The target is an SMI1 / KNR4 family protein from an unclassified Micromonospora, possibly a single domain of it.

Target sequence: MLSGELVERLEKAVGRYGAGIPSPPAETVAALATVGVLPTPDYVEFVARFGGCYVGMPVYGLRNSHLLEAVSCVDLTLRYRRDGWPGTGTGLVIAIDGTGDPIVLDADGVIRRPEHDSATSTVLAPSFHALLDRYVDDWAG

Starting binder sequence: SFRELKVKYAMEYYVPRVKAELFAAKKSGGVDAEKIEKKYLKKAKKSSDLTKKELKKLKKRFKKIIKQ

All structures and outcomes here are computational predictions, untested by experiment.

The first step makes three substitutions in the binder's first helix: K6→W, R17→W and A20→M. K6 rests on the target's W85 and T99 and pairs with its D101, R17 hydrogen-bonds to the target's Y54 and G56 backbone, and A20 sits against the target's Y17 and Y54. The trio leaves a much weaker predicted binder, with no reliable pose. Lost polar contacts or added bulk could be responsible, and the starting design remains the baseline.

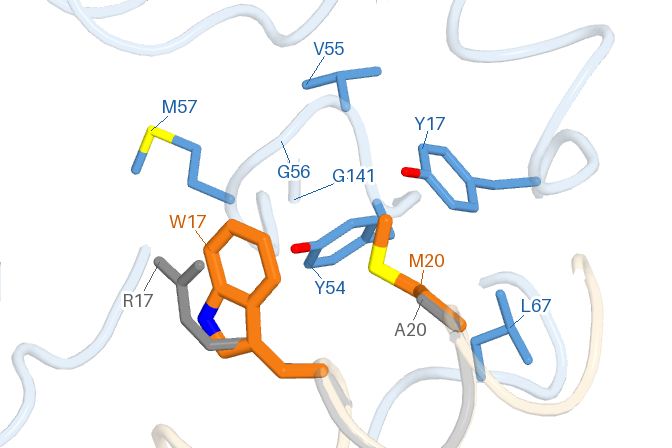
R17→W and A20→M are overlaid on the earlier pose near the target's Y17, Y54 and G56, with old side chains gray, new ones orange and target residues blue. Here and below, any dashes link polar atoms that lie close in one sampled model; the discussion ignores those that don't recur across predictions.

K8→L, in the same helix, removes a positive charge lying close to the target's R79. Carrying it, the binder is predicted to bind like the baseline. The leucine finds no lasting contact, which suggests that the repulsion costs little. K8 stays.

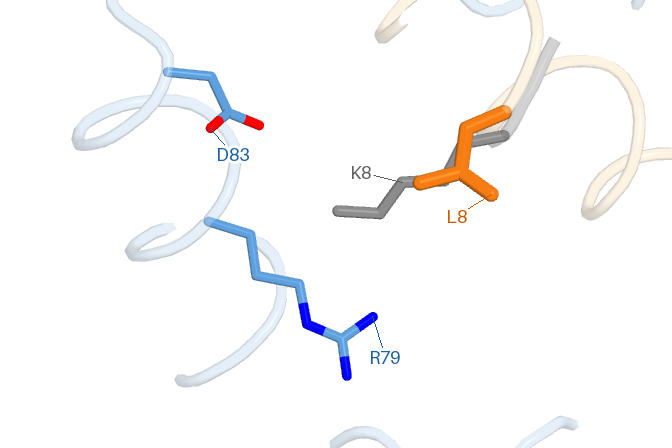
K8→L is shown with the target's R79 and D83.

The next step combines Y13→L, A20→L and F23→Y. The binder's Y13 lies on target residues I96, D97 and G98, A20 on Y17 and Y54, and F23 on Y17, H66 and L67. With these substitutions, predicted affinity falls. No dependable pose emerges and the three cannot be separated, though losing a ring at 13 or crowding position 20 are plausible causes. All are dropped.

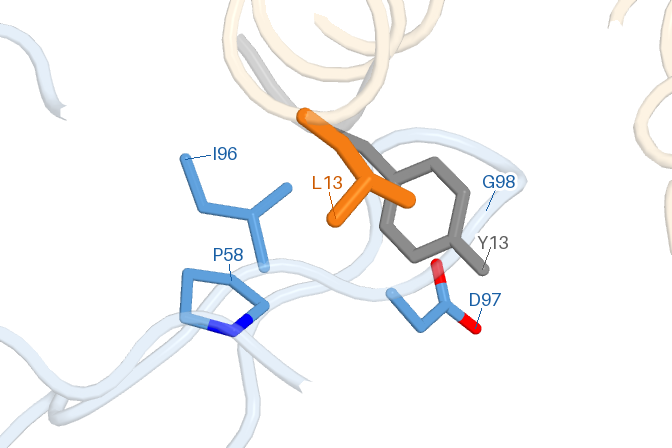
Y13→L is shown with the target's P58, I96, D97 and G98.

L5→Y replaces a leucine near the start of the first helix that rests against the target's D83. The bottom line is poorer predicted binding. The pose becomes uncertain, so contacts cannot explain the result, but a rigid ring may fit badly beside this aspartate. The baseline keeps L5.

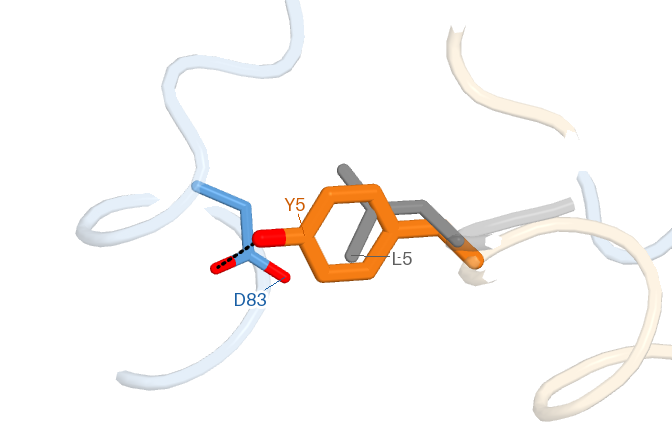
L5→Y is shown with the target's D83.

R17→E reverses the charge of the binder residue that touches the target's Y54 and hydrogen-bonds to both Y54 and the G56 backbone. Predicted binding after the substitution is stronger. Glutamate keeps both interactions with Y54 and gives up G56. Elsewhere, the binder's A10 gains the target's T99 and its Y13 gains W139, while its P16 loses P58. The shorter side chain may let the helix settle differently. This design becomes the baseline.

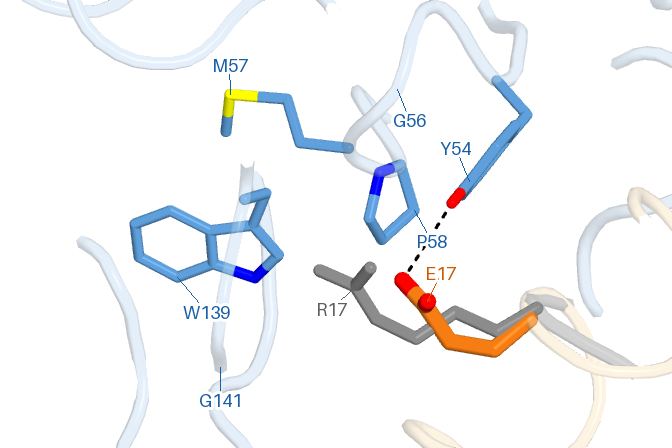
R17→E is shown with the target's Y54, G56, P58 and W139.

K6→T, E12→Y and Y13→N come together. The binder's K6 contacts the target's W85, T99 and D101, and E12 lies against E69 and forms a salt bridge with R79. Y13 now spans the target's P58, I96 to G98, W139 and G141. The binder with all three is a far weaker predicted hit than the baseline and has no trustworthy pose. Removing two salt bridges and a broad aromatic contact at once is probably too much, and the set is discarded.

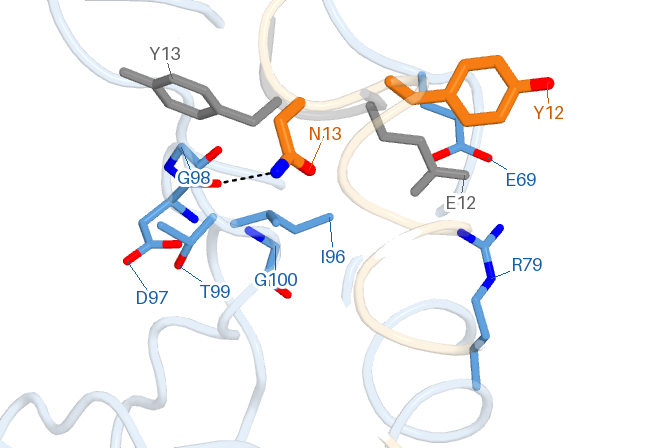
Y13→N and E12→Y are shown with the target's E69, R79 and I96 to G100.

Y13→E changes only that tyrosine, which also hydrogen-bonds to the target's W139 and G141 backbone. It leaves a much weaker binder in the prediction, with no settled pose. Glutamate cannot cover the same surface and would bring a negative charge toward the target's D97. Since the leucine and asparagine variants also lose ground, albeit with other substitutions present, the ring itself probably matters. Y13 is retained.

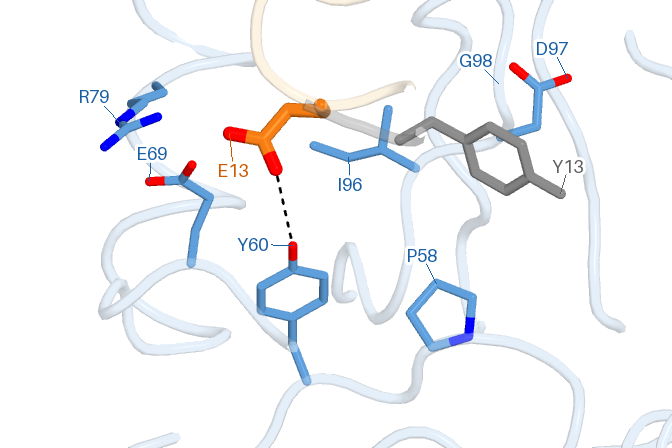
Y13→E is shown with the target's P58, I96, D97 and G98.

K19→R alters a first-helix lysine whose only contact is with the target's L67. Carrying the arginine, the binder is predicted to bind better than the baseline. R19 still lies on L67, and adds hydrogen bonds to the backbone of the target's L67 and L68 and a salt bridge with E69. The likely advantage is its guanidinium group, which can serve several acceptors along this loop at once. R19 joins E17 in the baseline.

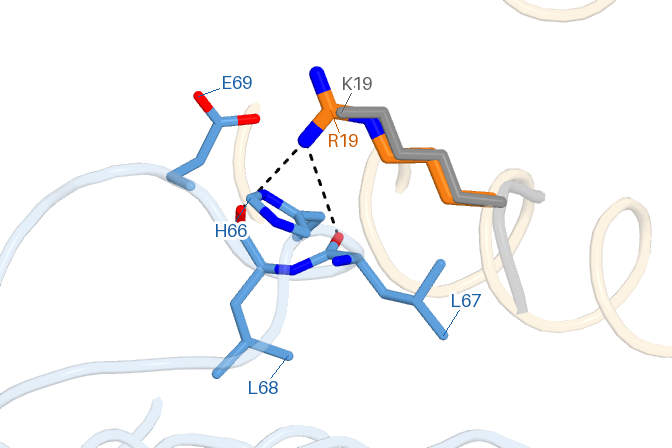
K19→R is shown with the target's H66, L67, L68 and E69.

K27→L sits toward the end of the first helix, where the lysine hydrogen-bonds to the backbone of the target's G15 and R16. With this substitution, computed affinity falls. Leucine only grazes R16, and the binder's A24 loses contact with the target's Y17. A hydrocarbon side chain offers backbone carbonyls no hydrogen bond, so this end of the helix probably loosens. The lysine stays.

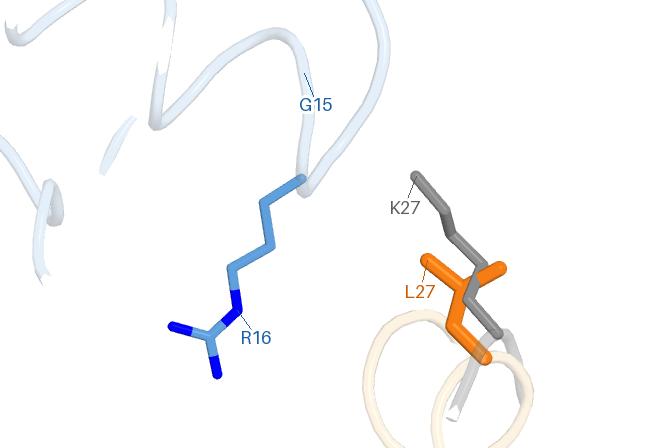
K27→L is shown with the target's G15 and R16.

S47→N changes a serine in the binder's second helix that just brushes the target's G98 and T99. The net result is that predicted binding is unaffected. Asparagine brushes the same residues, and the binder's A10 loses its contact with T99 at no evident cost. Position 47 appears peripheral, and the baseline is unchanged.

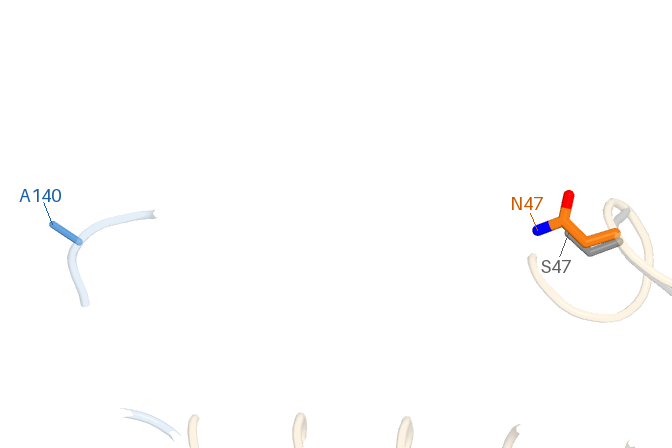
S47→N is shown with the target's A140.

A10→P replaces the first-helix alanine that sits against the target's T99. Modelled binding afterward is far weaker, and no reliable pose is found. Because the previous step sheds the T99 contact harmlessly, the likelier cause is the backbone: proline lacks an amide hydrogen and tends to kink a helix. It is not kept.

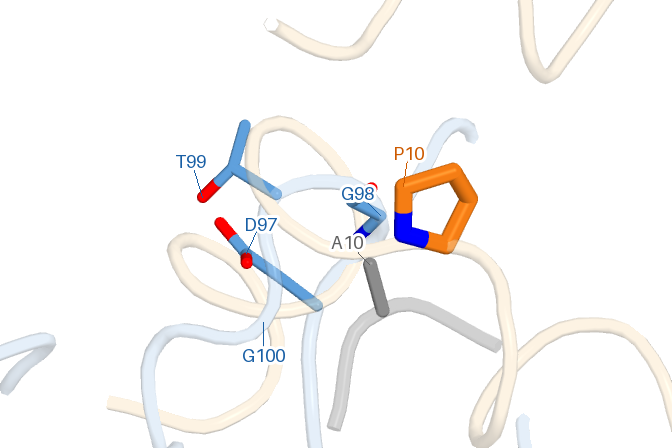
A10→P is overlaid on the earlier pose beside the target's D97 to G100.

Another step joins K6→E, A24→P and S48→Y. The binder's K6 contacts the target's W85, T99 and D101, A24 rests on R16 and Y17, and S48, in a loop, skims G98. This binder is a much weaker predicted hit than the baseline, with an uncertain pose. An acid facing D101 and a proline within the helix are both suspect, but neither is isolated. None of the three is carried forward.

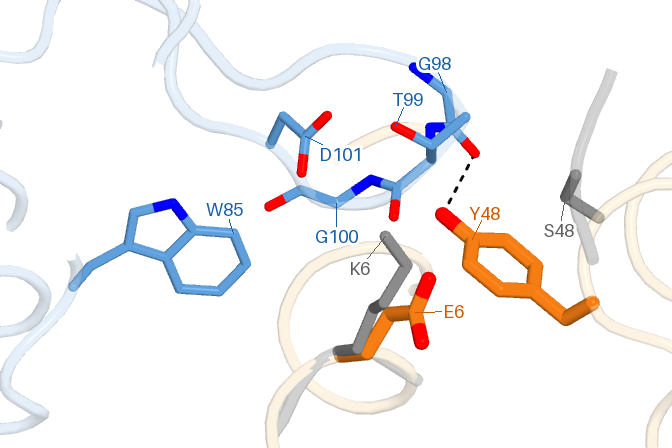
K6→E and S48→Y are shown with the target's W85 and G98 to D101.

F2→M, L5→K and A20→V span much of the first helix. The binder's F2 lies on the target's W85 and H116, L5 on D83, and A20 on Y17 and Y54. Together they leave a far stronger predicted binder. M2 keeps the same partners, K5 adds a salt bridge with D83, and V20 also reaches L67. The binder's K6 now pairs with the target's D117, while Y9 and Y13 lose the target's I96.

A positive charge should suit D83 better than leucine or tyrosine does. Valine may fill space at 20 without the length of the methionine and leucine tried earlier. The gain cannot be assigned to any one substitution, and all three enter the baseline.

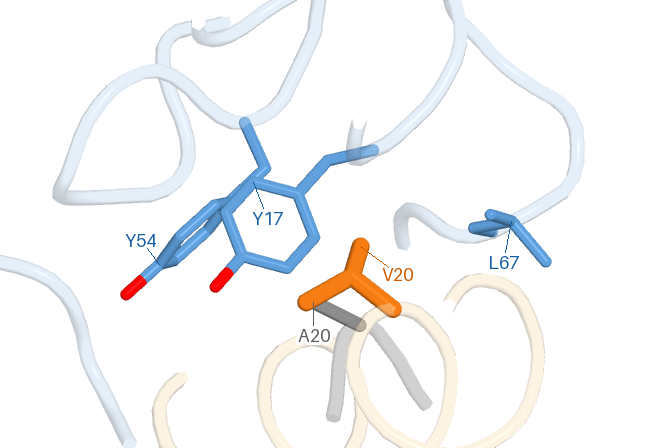
A20→V is shown with the target's Y17, Y54 and L67.

E21→D, K27→L and S28→D follow, all in the first helix. The binder's E21 grazes the target's Y17, K27 bonds to the G15 and R16 backbone, and S28 has no stable partner. Carrying these, the binder is predicted to bind much worse than the baseline. D21 makes no lasting contact, and L27 and D28 only skim the target's R16. The lost lysine hydrogen bonds are a likely contributor, given the earlier result at 27, though the aspartates may add to the cost. The set is dropped.

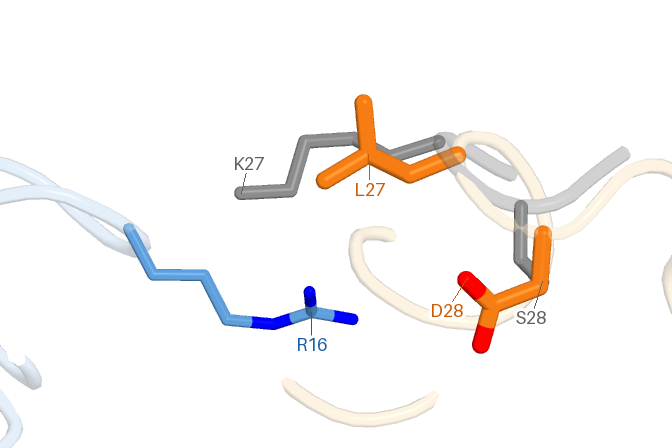
K27→L and S28→D are shown near the target's R16, with the old binder overlaid on the new pose.

K6→Y replaces the lysine that lies on the target's W85 and T99 and pairs with D117. With it, predicted affinity falls sharply. Tyrosine gives up all three for the target's H116, which the binder's M2 no longer touches. Tryptophan, threonine and glutamate at 6 also appear only in weakened variants, so this site probably wants a long, flexible, positive side chain. K6 remains.

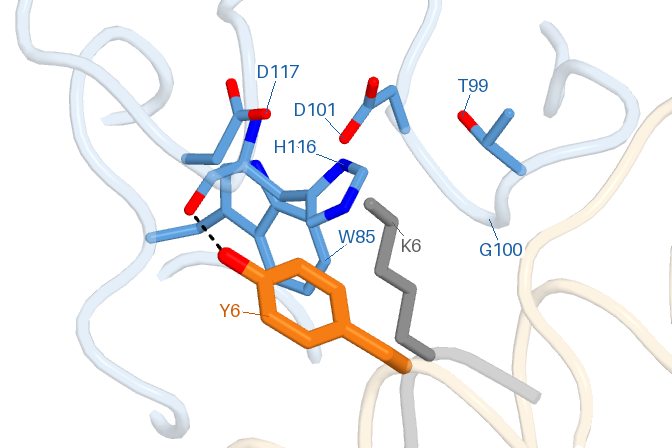
K6→Y is shown with the target's W85, T99, D101, H116 and D117.

P16→V removes a proline in the binder's first helix that touches the target's P58 and L68. On balance, computed binding is unaffected. Valine keeps only L68, while the binder's Y9 and Y13 regain the target's I96 and its F23 gains H66. The salt bridge from the binder's K6 to D117 disappears, suggesting that this particular pairing is not the whole of that lysine's value. Gains and losses seem to cancel, and the baseline keeps P16.

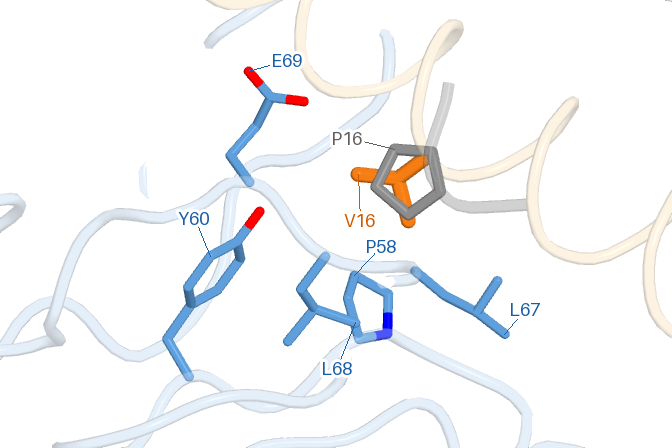
P16→V is shown with the target's P58, L67 and L68.

K27→L is now made alone on the current baseline, again replacing the lysine bonded to the target's G15 and R16 backbone. Predicted binding after it is far weaker. Leucine has no steady contact, and the binder's R19 also loses its hydrogen bond to the target's L67. This supports reading K27 as an anchor, and shows that the aspartates at 21 and 28 are not needed for a large loss. The baseline stands.

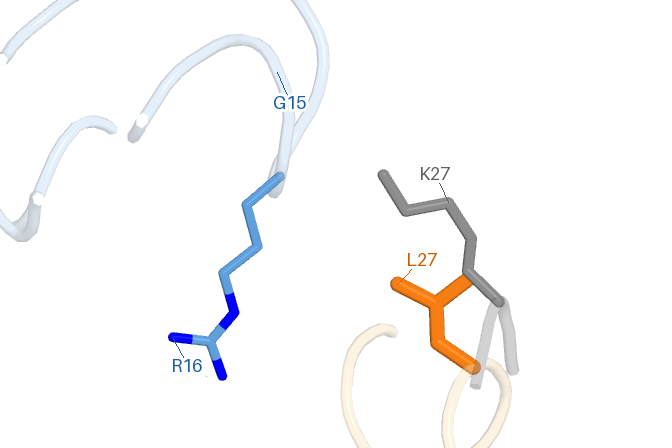
K27→L is shown with the target's G15 and R16.

The best design carries F2→M, L5→K, R17→E, K19→R and A20→V. It is predicted to bind far better than the starting design, with a confidently modelled interface.

Final binder sequence: SMREKKVKYAMEYYVPEVRVELFAAKKSGGVDAEKIEKKYLKKAKKSSDLTKKELKKLKKRFKKIIKQ

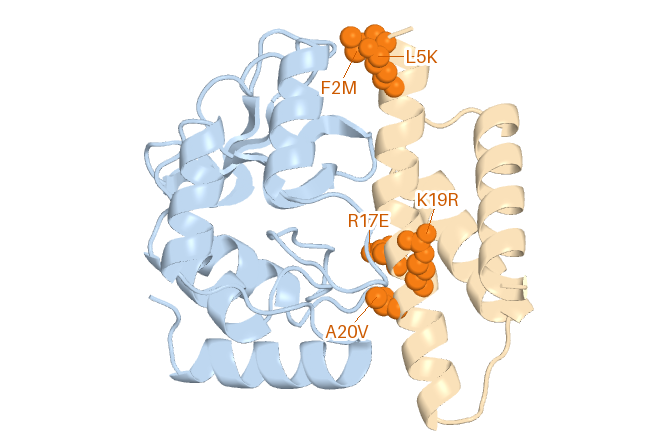
The final complex shows the target in pale blue, the binder in pale orange and the side chains that differ from the start as orange spheres.

The predictions favor a binder that lays one long helix across this target. The best-supported positions call for lysine at 6 against the target's W85, T99 and nearby acids, tyrosine at 13 over P58, D97 and G98, and lysine at 27 to bond to the G15 and R16 backbone. Single substitutions also favor glutamate at 17 beside the target's Y54 and arginine at 19 along its L67 to E69 loop.

Methionine at 2 on the target's W85 and H116, lysine at 5 facing D83, and valine at 20 among Y17, Y54 and L67 are favored as a group. The binder's Y9, hydrogen-bonded to the target's D83, belongs to the interface but is never varied. Positions 8, 16 and 47 tolerate the one alternative tried at each. The predictions argue against tyrosine at 5 or 6, an acid at 13, a new proline at 10, and trading the lysine at 27 for leucine. Long hydrophobic side chains at 20 are also doubtful, though they are tested only in combination.